User: The target is a response regulator receiver protein from Caldicellulosiruptor.

Target sequence: MDGVSCKKILIVEDSRLSAQITAEILGKYGYCAEIVTTGEDAIERLKSRNDIDLILTDIELEGKIDGIETTYLIQQFSDIPILSRIKQEDSIF

Starting nanobody, numbered sequentially like the target: EVQLVESGGGLVQAGESLRLSCAASGSLSYVLEVGWYRQPPGKQREGVAAIKIDGTIDYAESVKGRFAISKANAKNTVYLQMNSLRPEDTAVYYCKVDLLFSDYWGQGTQVTVSS

Here is the predicted structure of the unmutated complex.
């Protein structure tokens, strides 16, 4: 085991239960996960530390900005890949 | 639910190439991993190639340099390009998709490599 060298995934999800389940499953696959519940908090977290390897976000977020706007704003300052649950039937992969 | 349909298998001679396709449809979950497995005659099913949610690609040692996995997200399709085929690559090839709460297998497509 290589210590705590795991890829870190930021989960942007307004449902605490759903986010924790996702984090647990990602943990079984060897990832480290952090949870934020709003787009605003996601942006703040990404600006505070540069240690996130992947962002998972929902299209429908509580707060002042939704998942689409959150993605747009993050892309203005970050190259971290973002996966969204915008239209599951349009993109499974 | 997710449905997976493999295609592209067939009978080829050693040294030739085949391209397998796996078309996916359905479900509303993140894909944690997508990949190809194979079951040679009389043997256990084994992993061949996989793309993880973070973009990392893994290959079985026996296919490195000869096989290439790729995906086309707009087509919901994953591919396996198989070059320099050998008789020992003869197997039923299966597509597998791991989602958050379930995993799914395709029905398989036969690849037969004659010497």
């Amino acid at each position: 085991m290589d210590g705590v060298s795991c890829k870190k995934i930021l989960i942007v999800e307004d449902s605490r239960l759903s986010a924790q389940i996702t984090a647990e499953i990602l943990g079984k696959y060897g990832y480290c996960a952090e949870i934020v519940t709003t787009g605003e908090d996601a942006i703040e977290r990404l600006k505070s530390r540069n240690d996130i390897d992947l962002i998972l976000t929902d299209i429908e977020l509580e707060g002042k900005i939704d998942g689409i706007e959150t993605t747009y704003l993050i892309q203005q300052f970050s190259d971290i890949p973002i996966l969204s649950r915008i239209k599951q039937e349009d993109s499974i992969f | 639910e997710v449905q997976l349909v493999e295609s592209g298998g067939g009978l080829v001679q050693a040294g030739e190439s085949l391209r397998l396709s796996c078309a996916a449809s359905g479900s509303l979950s993140y894909v944690l991993e997508v990949g190809w497995y194979r079951q040679p005659p009389g043997k256990q099913r084994e992993g061949v190639a996989a793309i993880k949610i973070d973009g990392t690609i893994d290959y079985a040692e026996s296919v490195k340099g000869r096989f290439a996995i790729s995906k086309a997200n707009a087509k919901n399709t994953v591919y396996l390009q198989m070059n320099s085929l050998r008789p020992e690559d003869t197997a039923v090839y299966y597509c597998k998709v791991d989602l958050l709460f379930s995993d799914y297998w395709g029905q398989g497509t036969q690849v037969t490599v004659s010497s």

Model: Binding has not been measured; every structure and outcome here comes from a prediction model.

User: The first trial changes the binder's tyrosine 30 to phenylalanine and glutamate 33 to tyrosine. Is that a gain, a loss or neutral for binding?

Model: A large predicted loss. In the parent, the best design so far, Tyr30 of CDR1 rests against the target's Leu56 and Arg85 and hydrogen-bonds to its Thr57 backbone, while binder Glu33 has no consistent contact. The variant cannot be placed reliably. Phenylalanine lacks tyrosine's hydroxyl, which may cost that bond, but the bulky new Tyr33 could also be responsible.

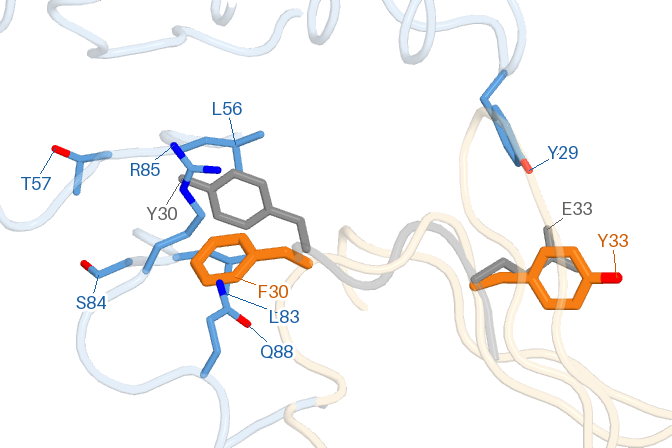
Tyrosine 30 to phenylalanine and glutamate 33 to tyrosine, overlaid on the parent's pose, with old side chains gray, new ones orange and target residues, including Leu56, Thr57 and Arg85, blue. The close-ups each come from a single predicted structure, whose polar contacts are dashed; the text goes by what most predictions agree on, which may be fewer bonds.

User: Is lysine 52 to arginine with aspartate 98 to phenylalanine predicted to improve on the parent?

Model: No, it is predicted to be a big step backward. Lys52 in CDR2 only grazes the target's Tyr31, as Asp98 in CDR3 does its Tyr29. With both enlarged, no dependable binding arrangement emerges. Crowding is possible, but such light contacts do not explain the drop.

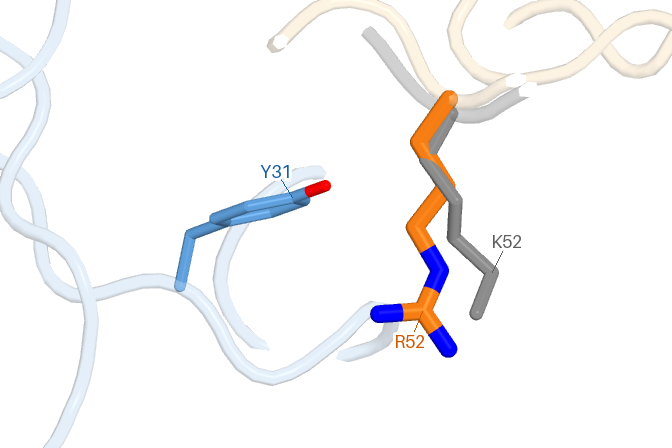
Lysine 52 to arginine, overlaid on the parent's pose beside target Tyr31.

User: Is the binder improved by threonine 56 to leucine and phenylalanine 101 to leucine?

Model: It appears not; predicted binding hardly changes, and the parent stays. In CDR2, leucine gives up Thr56's hydrogen bond to target Lys7. In CDR3, Leu101 only brushes the target's Ile21 and Ile25, where phenylalanine sits snugly. Neither that bond nor the full ring seems essential.

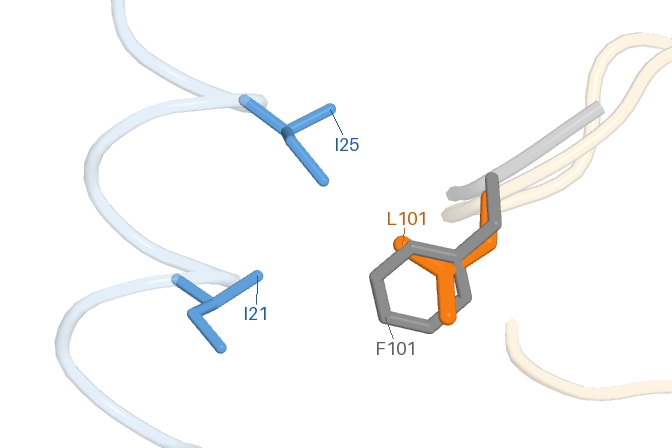
Phenylalanine 101 to leucine, with target Ile21 and Ile25.

User: How would you describe the impact of leucine 28 to glutamate and leucine 32 to isoleucine?

Model: Positive, according to the prediction, and both CDR1 mutations carry forward. Leu28 lies against target Gln88, whereas Glu28 lies against target Lys87, whose positive charge may suit an acid. Binder position 32 keeps its contact with target Tyr29. This trial alone cannot divide the credit.

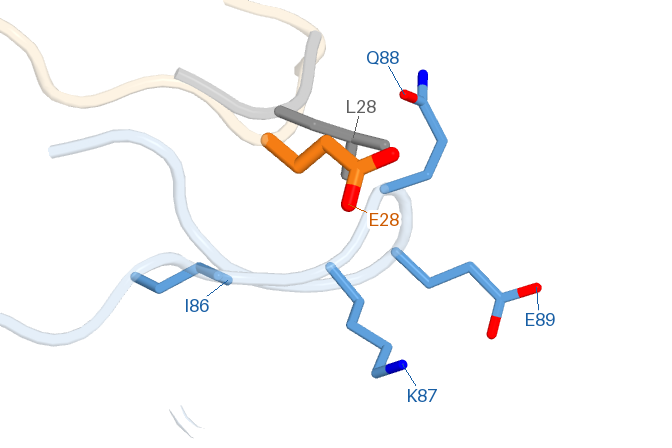
Leucine 28 to glutamate, near target Lys87 and Gln88.

User: Give a verdict on valine 31 to alanine with leucine 100 to phenylalanine: tighter, looser or the same?

Model: Much looser, as modelled. The parent's Val31 lightly touches the target's Ile92 and Phe93, and its Leu100 fits against Thr22 and Ile25 on a target helix. The variant finds no convincing position. Alanine may leave a gap, or the rigid ring may fit the helix poorly.

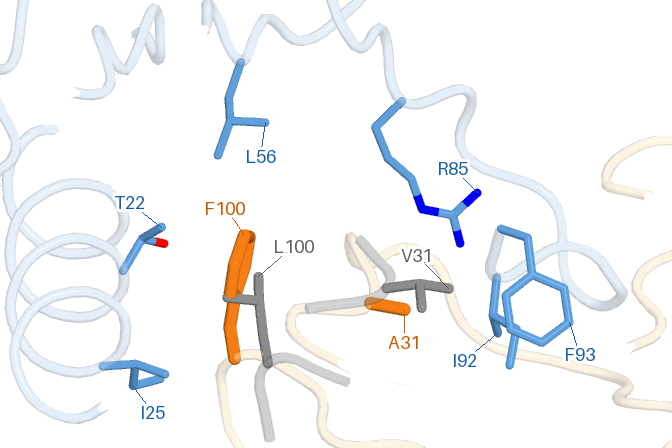
Valine 31 to alanine and leucine 100 to phenylalanine, with target Thr22, Ile25, Ile92 and Phe93.

User: Label isoleucine 32 to valine with aspartate 54 to methionine as gain, loss or neutral.

Model: A large computed loss. Val32 still meets target Tyr29. In CDR2, Met54 keeps aspartate's neighbors, target Lys7 and Tyr31, and also reaches the target's Ile9, Asp53 and Leu54, while framework Asn76 gains contact with target Ile92. But neutral methionine cannot keep the salt bridge to Lys7, which may matter more than the added contact.

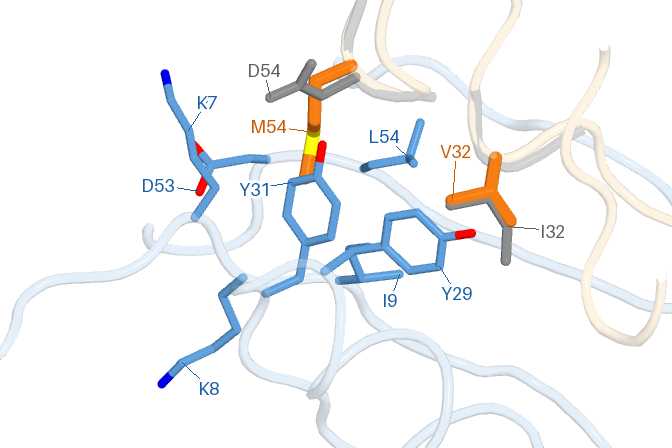
Isoleucine 32 to valine and aspartate 54 to methionine, with target Lys7, Tyr29 and Tyr31.

User: Is serine 29 to aspartate expected to improve on the parent?

Model: Yes, it is a predicted improvement, and it joins the parent. Ser29 in CDR1 has no stable partner, whereas Asp29 forms a salt bridge with Arg85 in a target loop. As the only mutation it earns the credit, probably through that charge pairing.

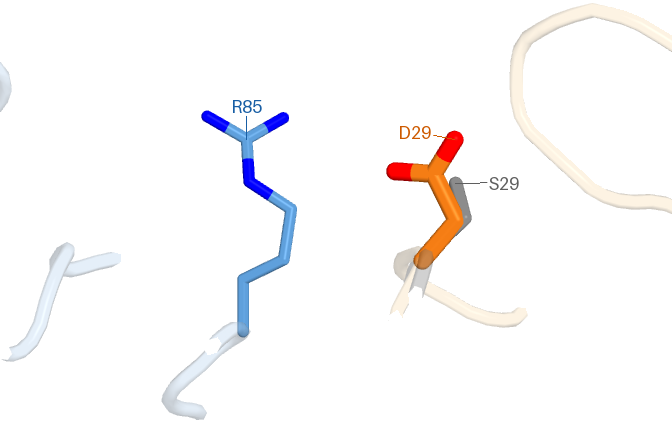
Serine 29 to aspartate, with target Arg85.

User: Do aspartate 58 to histidine and serine 102 to glycine improve the binder?

Model: It appears not; the prediction is about level, and neither is kept. Binder positions 58 in CDR2 and 102 in CDR3 make no lasting target contact before or after, which may explain their tolerance.

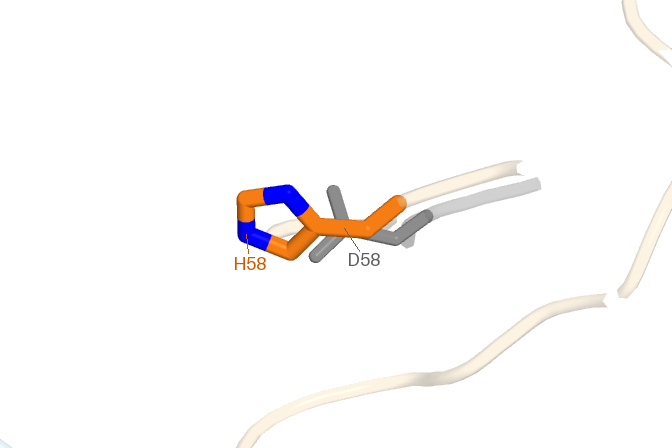
Aspartate 58 to histidine, with no target residue close enough to draw.

User: What is the impact of isoleucine 32 to leucine with isoleucine 53 to alanine?

Model: Strongly negative, the model predicts. The parent's Ile32 touches target Tyr29, and its Ile53, in CDR2, nestles among the target's Tyr31 and strand residues Leu54, Leu56 and Leu83. The variant's placement is uncertain. Alanine's lone methyl group is probably too small to cover that hydrophobic patch.

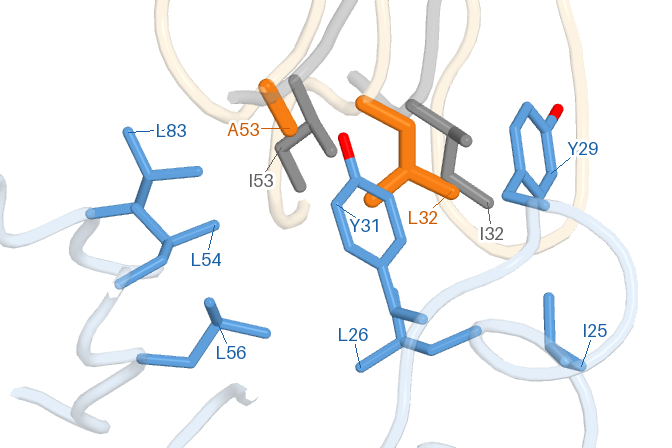
Isoleucine 32 to leucine and isoleucine 53 to alanine, with target Tyr29, Tyr31, Leu54, Leu56 and Leu83.

User: Tighter, looser or the same for tyrosine 30 to histidine with aspartate 54 to asparagine?

Model: Far looser in the prediction. The parent's Tyr30 lies across the target's Leu56, Leu83, Ser84 and Arg85 and bonds to its Thr57 backbone. Binder Asp54 pairs with target Lys7 and hydrogen-bonds to target Tyr31. No trustworthy complex emerges for the variant. Histidine is smaller and more polar, and asparagine is uncharged, so either could weaken an anchor.

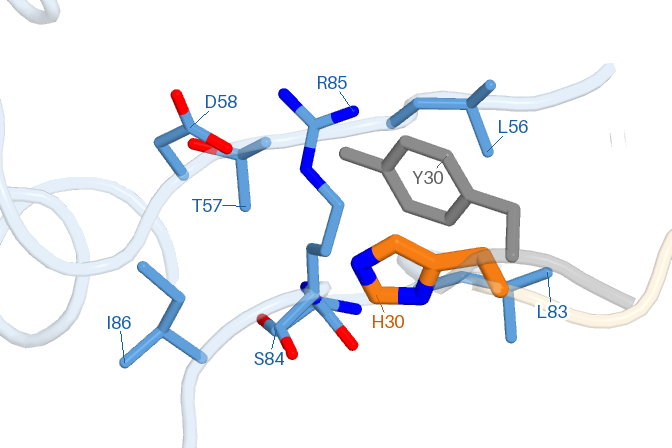
Tyrosine 30 to histidine, overlaid on the parent's pose near target Leu56, Thr57, Leu83, Ser84 and Arg85.

User: Is isoleucine 53 to leucine with aspartate 54 to glutamate a gain, a loss or neutral?

Model: A predicted loss. Leu53 adds a backbone hydrogen bond to target Tyr31 but loses touch with target Leu56. Glu54 still bonds to that tyrosine and touches target Lys7, but without the salt bridge. Both mutations conserve chemistry, so branching or length seems to matter here.

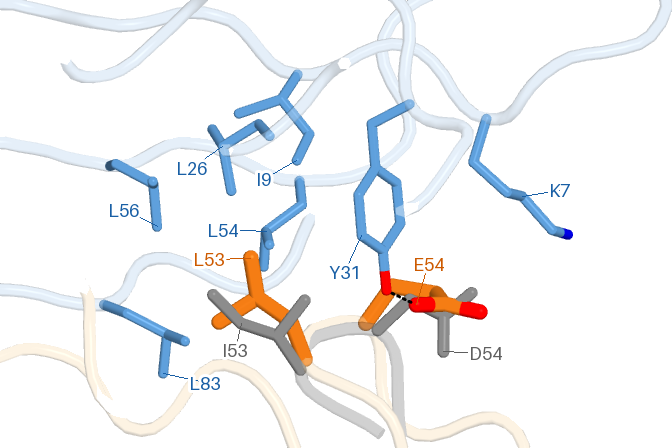
Isoleucine 53 to leucine and aspartate 54 to glutamate, with target Lys7, Tyr31 and Leu56.

User: Would aspartate 98 to valine with leucine 100 to lysine be an improvement on the parent?

Model: No, a major step backward is predicted. Val98 touches target Tyr29 but lacks aspartate's hydrogen bond to it. Lys100 hydrogen-bonds to the target's Ser18 and Thr22, yet puts a charge on the helix surface that leucine covers, close to the target's equally positive Arg85. Binder Phe101 also loses target Ile25. Repulsion and poorer packing may both contribute.

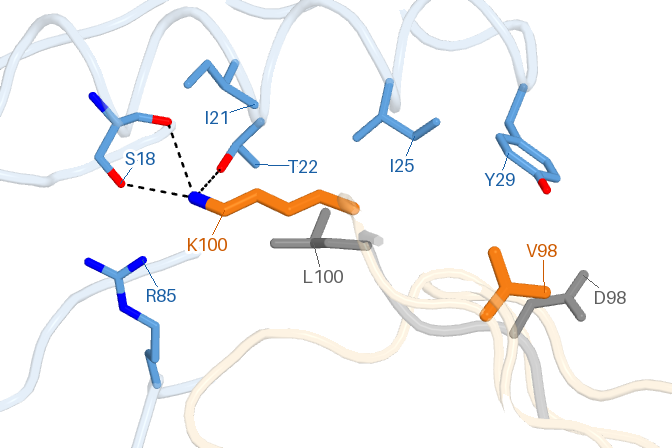
Aspartate 98 to valine and leucine 100 to lysine, with target Ser18, Thr22, Ile25, Tyr29 and Arg85.

User: Is the binder improved by tyrosine 30 to glutamate and aspartate 54 to serine?

Model: It appears not; predicted binding worsens sharply. Glutamate removes the ring that spans the target's Leu56 and Arg85, and serine removes the charge facing its Lys7. The variant has no reliable fit, so new contacts are unknown and either change could be the cause.

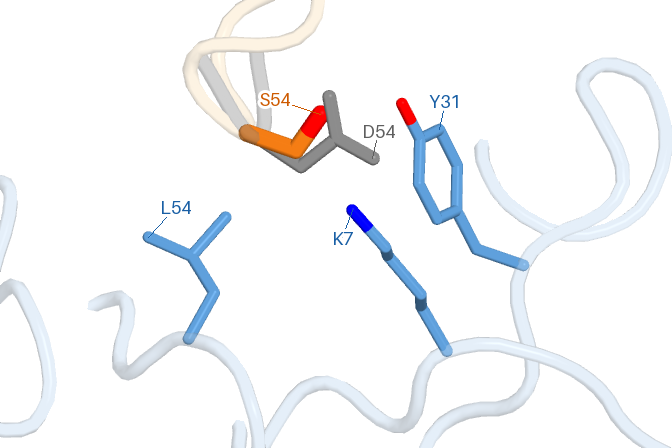
Aspartate 54 to serine, overlaid on the parent's pose near target Lys7, Tyr31 and Leu54.

User: How would you describe the impact of leucine 100 to tyrosine and phenylalanine 101 to serine?

Model: Very negative, as computed. Tyr100 retains leucine's contact with target Ile25 but not with target Thr22. Small, polar Ser101 no longer holds the target's Ile21 and Ile25. Together they probably leave much of the helix's hydrophobic face uncovered.

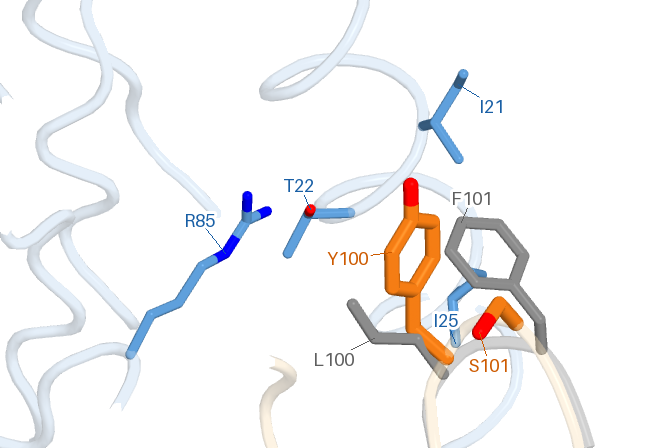
Leucine 100 to tyrosine and phenylalanine 101 to serine, with target Ile21, Thr22 and Ile25.

User: Give a verdict on isoleucine 32 to leucine alone: tighter, looser or the same?

Model: About the same in the model, so Ile32 stays. Either side chain rests on target Tyr29, although binder Asp98 loses its hydrogen bond to that residue in the variant. This tolerance points to Ala53 as the cause of the earlier loss alongside Leu32, and suggests that Glu28 drives the gain alongside Ile32.

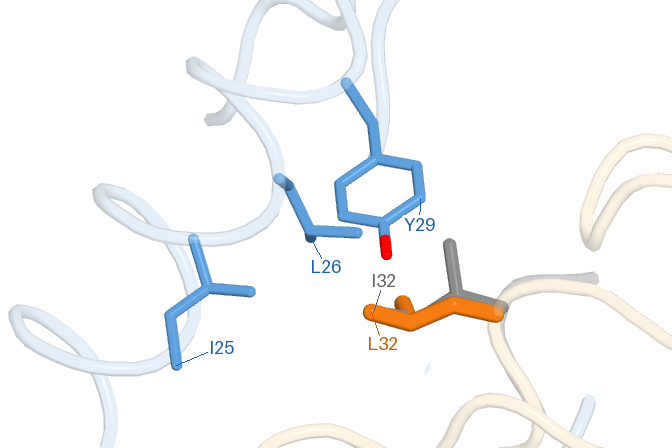
Isoleucine 32 to leucine, with target Ile25, Leu26 and Tyr29.

User: Label leucine 99 to glutamate with serine 102 to glycine as gain, loss or neutral.

Model: A predicted gain, and both mutations enter the parent. Neither CDR3 position steadily touches the target before or after, so contacts do not explain it. Gly102 also appears in an earlier neutral pair, which hints at Glu99, but neither is tested alone.

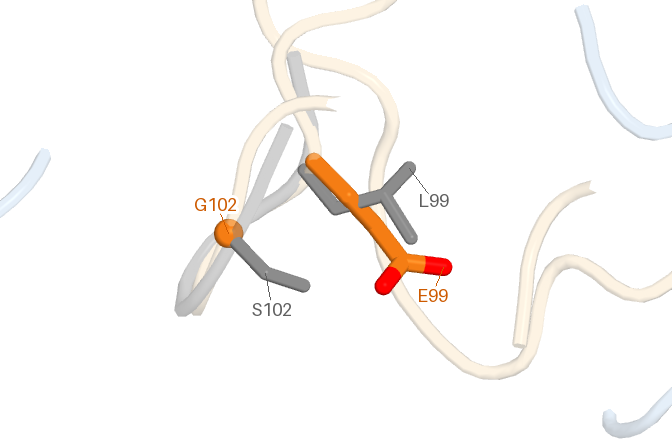
Leucine 99 to glutamate and serine 102 to glycine, with no target residue near enough to draw.

User: Is valine 31 to asparagine with isoleucine 53 to leucine predicted to improve on the parent?

Model: No, the prediction is a long step backward. Polar Asn31 gives up valine's contacts with the target's Ile92 and Phe93, and the binder's Ala24, Ser27 and Val34 lose their hold on that segment too. Leu53 keeps isoleucine's partners, adding target Leu56 and a backbone bond to target Tyr31. Release of the target's hydrophobic tail is a plausible cause, though Leu53 may share the blame.

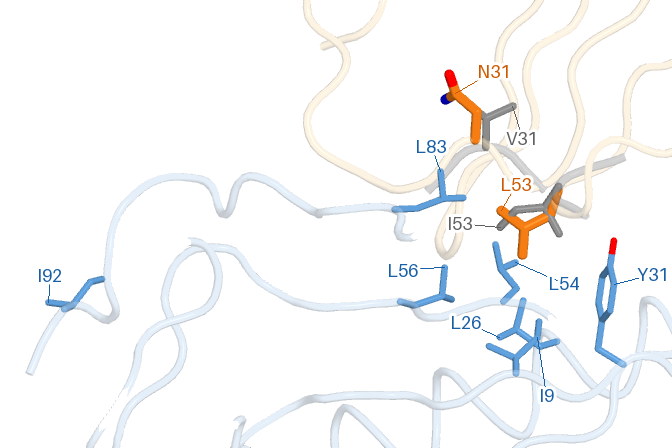
Valine 31 to asparagine and isoleucine 53 to leucine, with target Tyr31, Leu56 and Ile92.

User: Which design is best overall, and what does this target want from a binder?

Model: The best combines leucine 28 to glutamate, serine 29 to aspartate, leucine 32 to isoleucine, leucine 99 to glutamate and serine 102 to glycine. It is predicted to be far better than the start, with a confidently modelled interface.

Final sequence: EVQLVESGGGLVQAGESLRLSCAASGSEDYVIEVGWYRQPPGKQREGVAAIKIDGTIDYAESVKGRFAISKANAKNTVYLQMNSLRPEDTAVYYCKVDELFGDYWGQGTQVTVSS

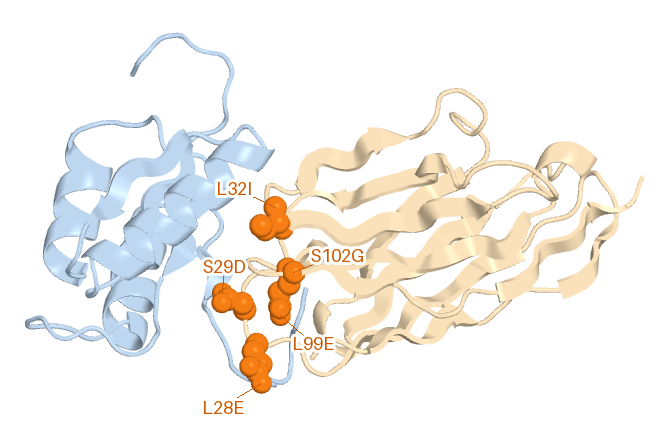
The whole final complex, with the target pale blue, the binder pale orange and side chains that differ from the start as orange spheres.

The predictions favor well-fitted hydrophobic side chains from all three binder loops. In CDR1, that means tyrosine at 30 against target Leu56 and Arg85, isoleucine or leucine at 32 against target Tyr29, and valine at 31 against the target's Ile92 and Phe93, which framework residues also help hold. CDR2 favors isoleucine at 53 on the target's leucine patch. CDR3 favors leucine at 100 and phenylalanine or leucine at 101 along the target helix.

Around these, the predictions favor acids facing basic residues: aspartate at 29 for target Arg85, aspartate at 54 for target Lys7, and probably glutamate at 28 near target Lys87. They argue against replacing the binder's Tyr30 or Asp54, shrinking Ile53, putting small or polar residues at 31 or 101, and placing a ring or positive charge at 100. Most of these cautions come from paired mutations, so the share of each position remains an inference.